The binder covered an exposed β-strand of the Meloidogyne Plus3 domain-containing protein, together with the adjoining loop and part of a nearby helix. All structures and binding effects described here were computed, not measured.

Target sequence: MSDYDYDDEYEDEQHEEVRHIDDLEPVVLSRGKLIRLAEKSPDKFDDLVRKCFVRILTKTDKATFHSIYRILGVVDTEVPIGKSKYSKRLKVDNRSERTLECIASEPITEDEFYGWVNNAREKEEIIPTISWVKHRAAEIRSALYGSTSNRKSKGRDDDIEEGEIGPSRKKSKK

Starting minibinder: SEEEEEELFEELAAEEDKATIEEILRALEDDFDLSPRQARRIILGLLKKIAAAKASGGASSVTHFDPETGIRITFKL

Folding the sequences together gives this model.
């Protein structure tokens, strides 16, 4: 009776799928951004990065490979270096986990984007919509900046005084 | 034409170090989750570019891009 399947990104079928590299870029996560997300929002890291994208670099003795992958999941491990750092690994398909050192810092290219789309269609993977990308990018932005902007984002008058930086509040009094 | 492509694969692969080609094949199958057929198709494309670059001389590497998978391979000559 309660066998109800629910998948949010599948429900946005009427929105246009990403068609150009710029449509996807806001959710292509560099190594640095991944590290900052893990530090700033450890509780939400898995949800924020799941279904986002990374550019993976692989090397053999004579060849270097580049491709993009969608993040399927996250595995947490203890960080052996430093006391406040964590080592997270990304499951980018069912076969392997990738450390953050394997994630490129450089942006993806157009041919990598179109190749991913072609491969995703062949494997019947979901191609994200532009609307989904914008929403997830906003969530990521909020996680990176939402809890550390102690200036005025909360603006409550009682901050106790505050060292109010906003220019307008005091003017209303006199 | 499939038989011709397989013969070409073997001919061109024979010009390269066998362990090198096997390492690339394994990376494509294991790290990029490709079928053996997809991996051999990509390697054939790479081998054609290697052969062309050696015939021209002067290049220190070649790059092969596979549009069906989005994988880019840069190979040191």
């Amino acid at each position: 009776m309660s066998d109800y399947d629910y998948d949010d990104e599948y429900e946005d079928e009427q929105h246009e799928e990403v068609r150009h590299i710029d449509d996807l870029e806001p959710v292509v996560l560099s190594r640095g951004k991944l590290i900052r997300l893990a530090e700033k929002s450890p509780d939400k890291f898995d949800d924020l990065v799941r279904k986002c994208f990374v550019r993976i670099l692989t090397k053999t003795d004579k060849a270097t490979f580049h491709s993009i992958y969608r993040i399927l999941g996250v595995v947490d491990t203890e960080v052996p270096i430093g006391k406040s750092k964590y080592s997270k690994r990304l499951k980018v398909d069912n076969r392997s986990e990738r450390t953050l050192e394997c994630i490129a810092s450089e942006p993806i290219t157009e041919d990598e984007f179109y190749g991913w789309v072609n491969n995703a269609r062949e494997k019947e993977e979901i191609i994200p919509t532009i609307s989904w990308v914008k929403h997830r990018a906003a969530e990521i932005r909020s996680a990176l900046y939402g809890s550390t902007s102690n200036r005025k984002s909360k603006g409550r008058d009682d901050d106790i005084e505050e060292g109010e930086i906003g220019p307008s509040r005091k003017k209303s009094k006199k | 034409s499939e038989e011709e492509e397989e013969e070409l694969f073997e001919e061109l692969a024979a010009e390269e170090d066998k362990a090198t080609i096997e390492e690339i094949l394994r990376a494509l199958e294991d790290d990029f989750d490709l079928s053996p057929r997809q991996a051999r198709r990509i390697i054939l494309g790479l081998l054609k570019k290697i052969a062309a670059a050696k015939a021209s001389g002067g290049a220190s590497s070649v790059t092969h891009f596979d549009p069906e998978t989005g994988i880019r391979i840069t190979f040191k000559l």

The binder's second strand paired with target K62, T64 and H66, while its second helix lay over target F65. Each mutant was made from and compared with the reference, the best design up to that point.

## Mutant 1: F32L

Binder F32, in the second helix, rested against target T58, F65, S67 and Y69. The F32L mutant's predicted grip was tighter than before, and it became the reference. L32 retained contact with target F65 and Y69, adding a backbone hydrogen bond to the latter, and binder Q38 gained a hydrogen bond to target N119. The smaller hydrophobic side chain may have seated the helix better.

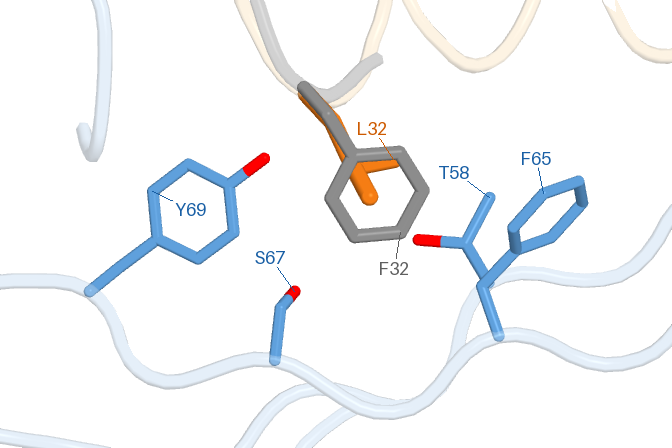
F32L, with the old side chain in gray, the new in orange, and target T58, F65, S67 and Y69 in blue. These views use one predicted model apiece and draw its polar contacts as dashes; the text counts only contacts that most of the models share.

## Mutant 2: D30F+F65R

Binder D30, in the second helix, formed a salt bridge with target R95; binder F65, in the first strand, touched target D111 and E112. D30F+F65R was expected to weaken binding greatly and was dropped. R65 formed a salt bridge with target D111, but F30 found no steady partner, and hydrogen bonds to target N118, N119 and K123 disappeared. Either mutation could have been responsible.

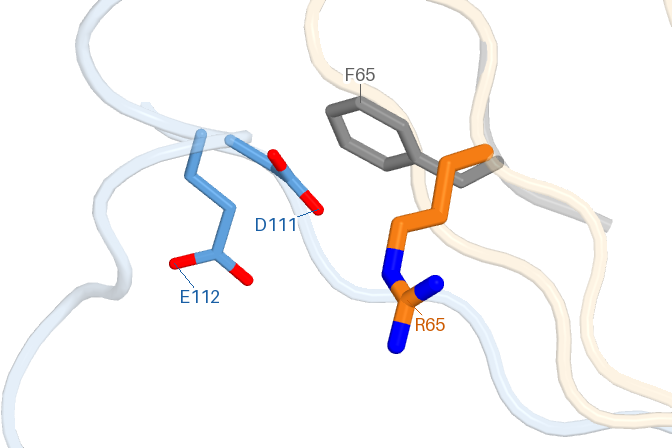
Binder F65R with target D111 and E112.

## Mutant 3: E68D

Binder loop residue E68 shared a backbone hydrogen bond with target N119 and lay near the similarly charged target E122. According to the structural model, E68D increased binding, and it was retained. D68 kept the bond without approaching E122, so the shorter side chain may have relieved repulsion in this particular loop arrangement.

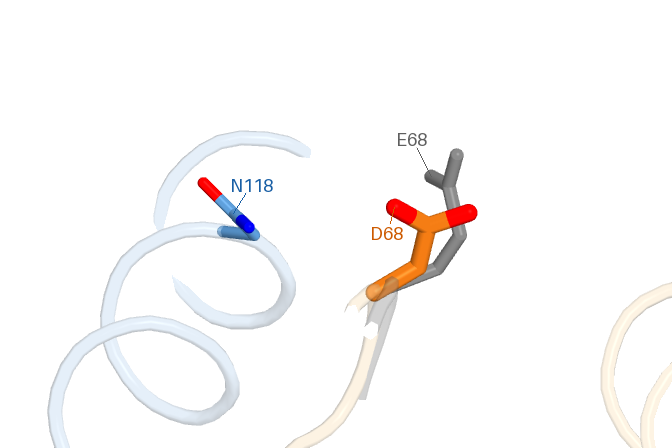
E68D with target N118.

## Mutant 4: A27V+F75Y

Binder A27, in the second helix, touched target F65; binder F75, in the second strand, touched target K62. The modelled grip of A27V+F75Y was tighter, and both mutations were carried forward. Each residue kept its partner. Valine may have fitted more snugly against the aromatic ring, but the two effects were not separated.

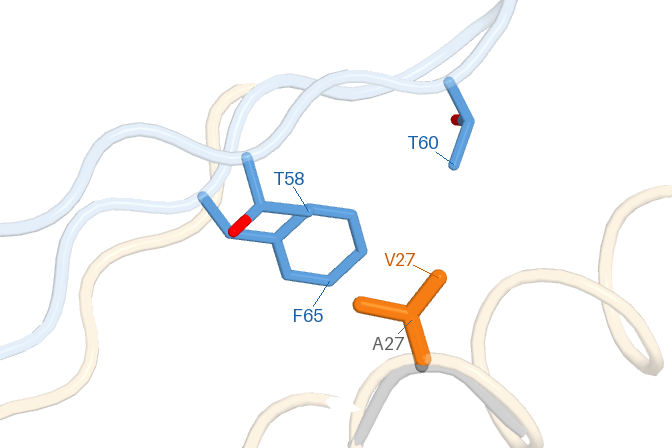
A27V with target T58, T60 and F65.

## Mutant 5: K76E

Binder K76, in the second strand, made backbone hydrogen bonds with target K62. K76E was expected to leave binding essentially as it was and was not kept. The bonds survived, although binder E23 came near the acidic target D61. Reliance on the backbone probably made charge reversal tolerable.

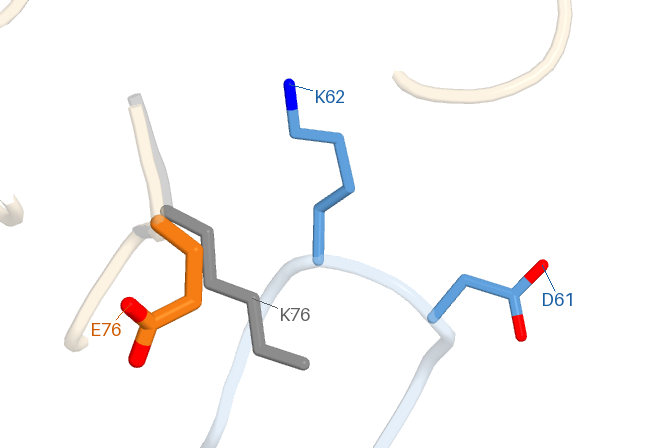
K76E with target D61 and K62.

## Mutant 6: Q38M+D68E

Binder Q38, in the third helix, and loop residue D68 both hydrogen-bonded to target N119. In the model, Q38M+D68E decreased binding sharply, and the reference stood. M38 made no steady contact, E68 only grazed target G115, N118 and N119, and binder T69 lost its contact with N119. The pair apparently loosened the loop from the target helix.

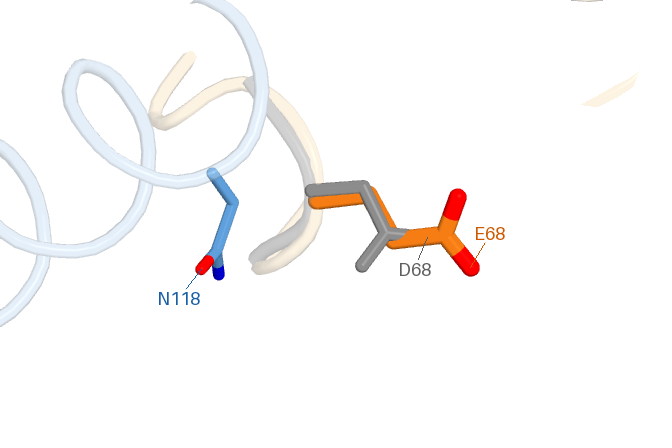
D68E with target N118.

## Mutant 7: T69Y

Binder loop residue T69 leaned on target N119. The T69Y mutant's predicted grip was far looser, and it was discarded. The tyrosine found no lasting partner, binder L32 lost contact with target F65, and hydrogen bonds to target N118 and N119 vanished. The bulky ring probably did not fit, shifting the binder more widely.

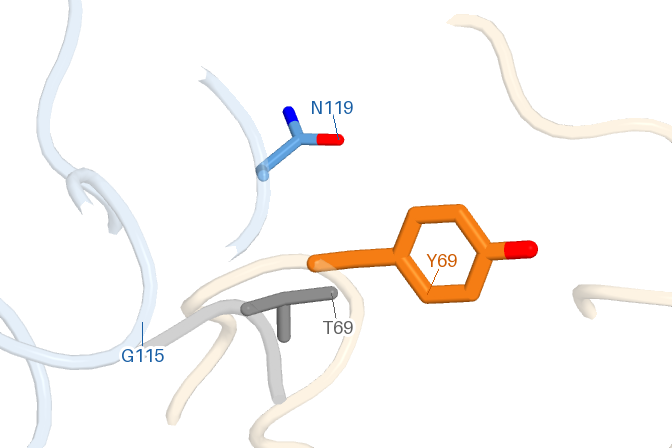
T69Y with target G115 and N119.

## Mutant 8: A59L

Binder A59 sat in a loop without steady target contact. A59L was expected to make little difference to binding and was set aside. Leucine found no partner either, presumably because it lay too far from the interface.

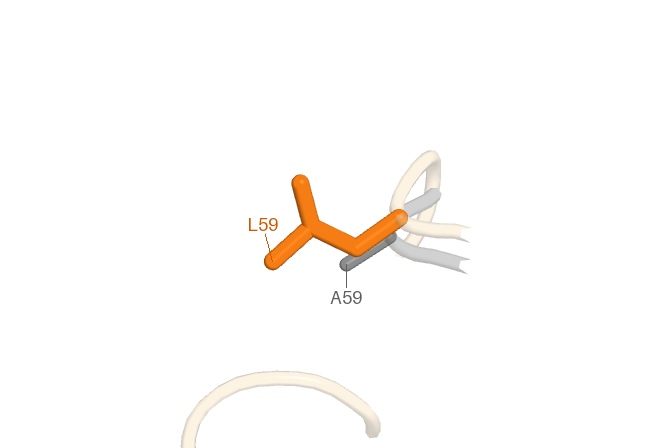
A59L, with no target residue close enough to draw.

## Mutant 9: D68E

Binder D68 held target N119 through a backbone hydrogen bond. According to the model, D68E alone left binding largely unaffected, so D68 stayed. The bond persisted, and no close approach to target E122 reappeared, perhaps explaining the contrast with mutant 3. This implicated Q38M, alone or combined with D68E, in the loss predicted for mutant 6.

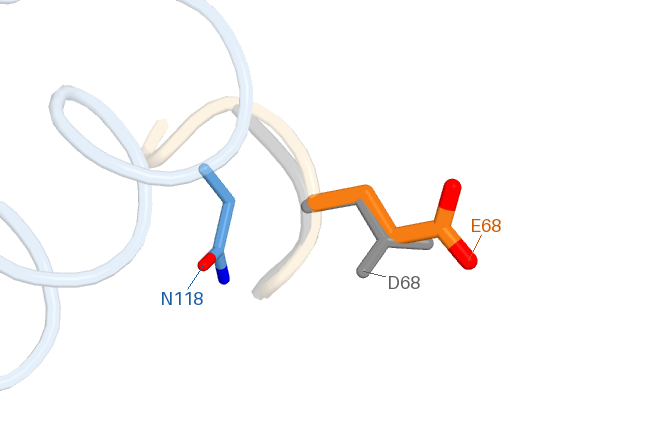
D68E with target N118.

## Mutant 10: L77Q

The binder's C-terminal L77 only brushed target K62. The computed grip of L77Q was no tighter or looser, and the reference remained. Glutamine was equally peripheral, which likely explained the tolerance, although binder K76 lost a backbone hydrogen bond to K62.

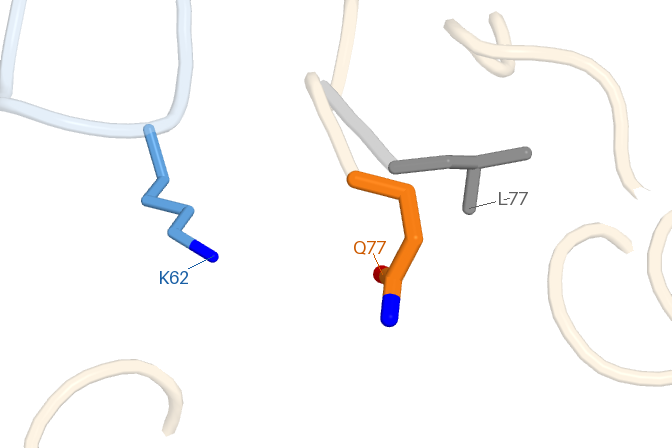
L77Q with target K62.

## Mutant 11: F65V+R72S

Binder F65 lay against target D111 and E112. Binder R72, in the second strand, paired with the backbone of target H66 and formed a salt bridge with E112, but sat near the positive target R55. F65V+R72S was expected to improve binding and became the reference.

V65 kept both partners, while S72 preserved the pairing and touched E112, with neither the salt bridge nor the repulsion. Smaller side chains may have suited this patch, though neither mutation was tested alone. Binder Q38 and T69 lost their contacts with target N119, suggesting that these were dispensable here.

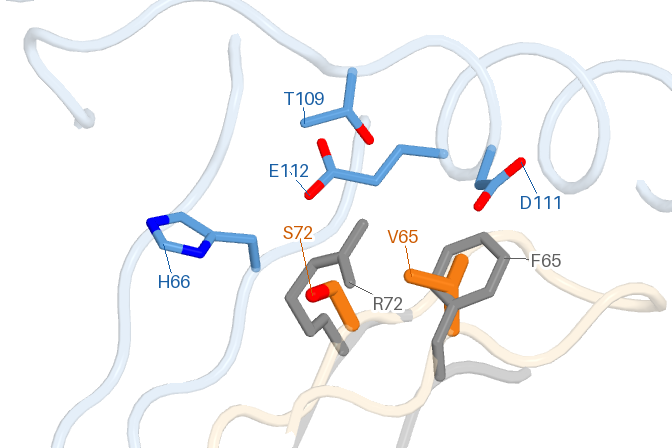
F65V+R72S with target H66, T109, D111 and E112.

## Mutant 12: K76R

Binder K76 now hydrogen-bonded to target D61 and K62 and also rested against K62. In the model, K76R left binding about the same and was not adopted. Arginine lost the packing but kept the hydrogen bonds, again suggesting that the backbone mattered most.

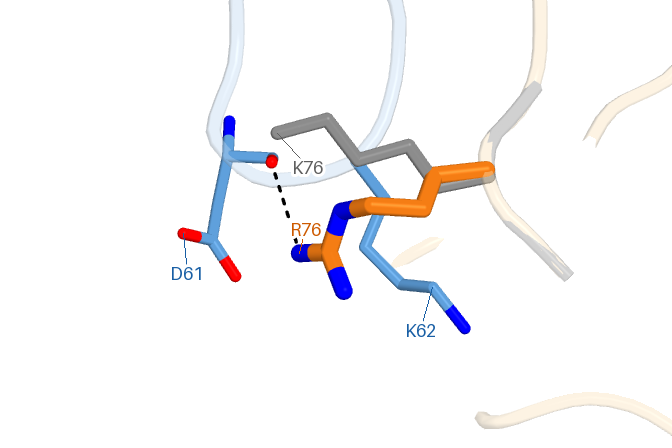
K76R with target D61 and K62.

## Mutant 13: I24M+D68E

Binder I24, in the second helix, contacted target A63 and F65, while binder D68 bonded to target N119. The predicted grip of I24M+D68E was much as before, and neither mutation was kept. Both new residues preserved these contacts, with methionine apparently an adequate hydrophobic substitute.

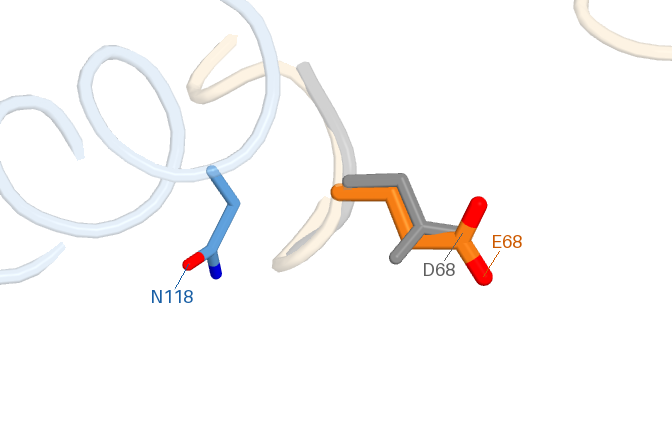
D68E with target N118.

## Mutant 14: S56A+S72R

Binder S56, in the third helix, had no steady partner; binder S72 contacted target H66 and E112. S56A+S72R was expected to leave binding roughly unchanged, and the reference stood. A56 remained unengaged, R72 regained both the E112 salt bridge and its proximity to target R55, and binder T69 gained a backbone bond with target W116. Attraction and repulsion may have cancelled, hinting that F65V contributed more to the earlier gain.

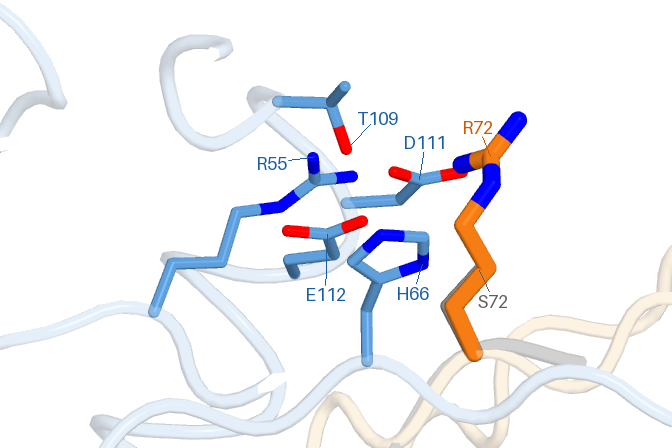
S72R with target R55, H66, T109, D111 and E112.

## Mutant 15: I24G

Binder I24 sat against target A63 and F65. According to the structural model, I24G left binding largely unaffected, and isoleucine was retained. Glycine merely skimmed target F65; the contacts did not explain why losing the side chain cost so little.

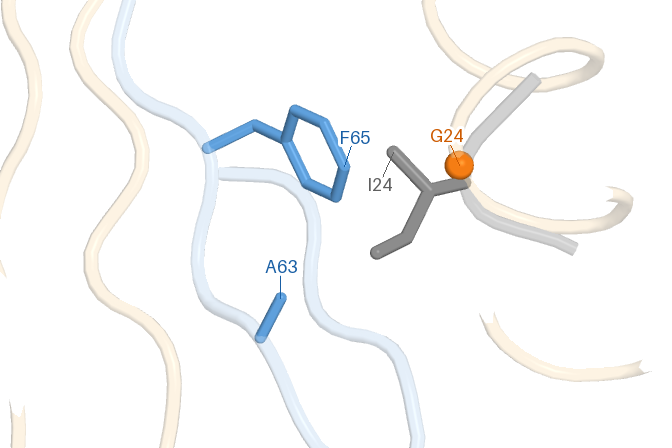
I24G with target A63 and F65.

## The resulting design

The best design was mutant 11, carrying A27V+F32L+F65V+E68D+R72S+F75Y. It was predicted to bind far better than the starting design, with a confidently modelled interface.

Final sequence: SEEEEEELFEELAAEEDKATIEEILRVLEDDLDLSPRQARRIILGLLKKIAAAKASGGASSVTHVDPDTGISITYKL

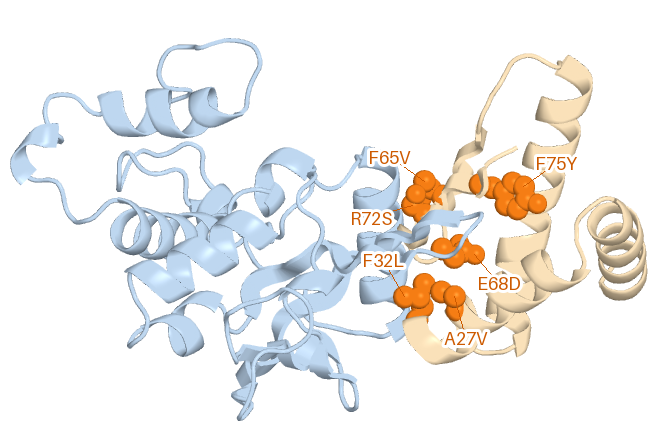
The whole final complex, with the target in pale blue, the binder in pale orange and side chains that differ from the start as orange spheres.

The predictions favored a binder whose strand residues 72, 74 and 76 paired with the backbone of target H66, T64 and K62, with latitude in side chain at 72 and 76. They also favored aliphatic cover for target F65, supplied by binder V27, L28, L32 and I73. Leucine was preferred to phenylalanine at 32, position 24 was permissive, and an aromatic residue at 75 lay against target K62.

Along the target helix, the favored arrangement placed a compact valine at binder 65 against target D111 and E112, with binder P67 and D68 making backbone bonds to target N118 and N119. The predictions argued against a bulky ring at binder 69 and, less directly, against methionine in place of Q38 or the combined replacement of the acid at 30 and the hydrophobic residue at 65.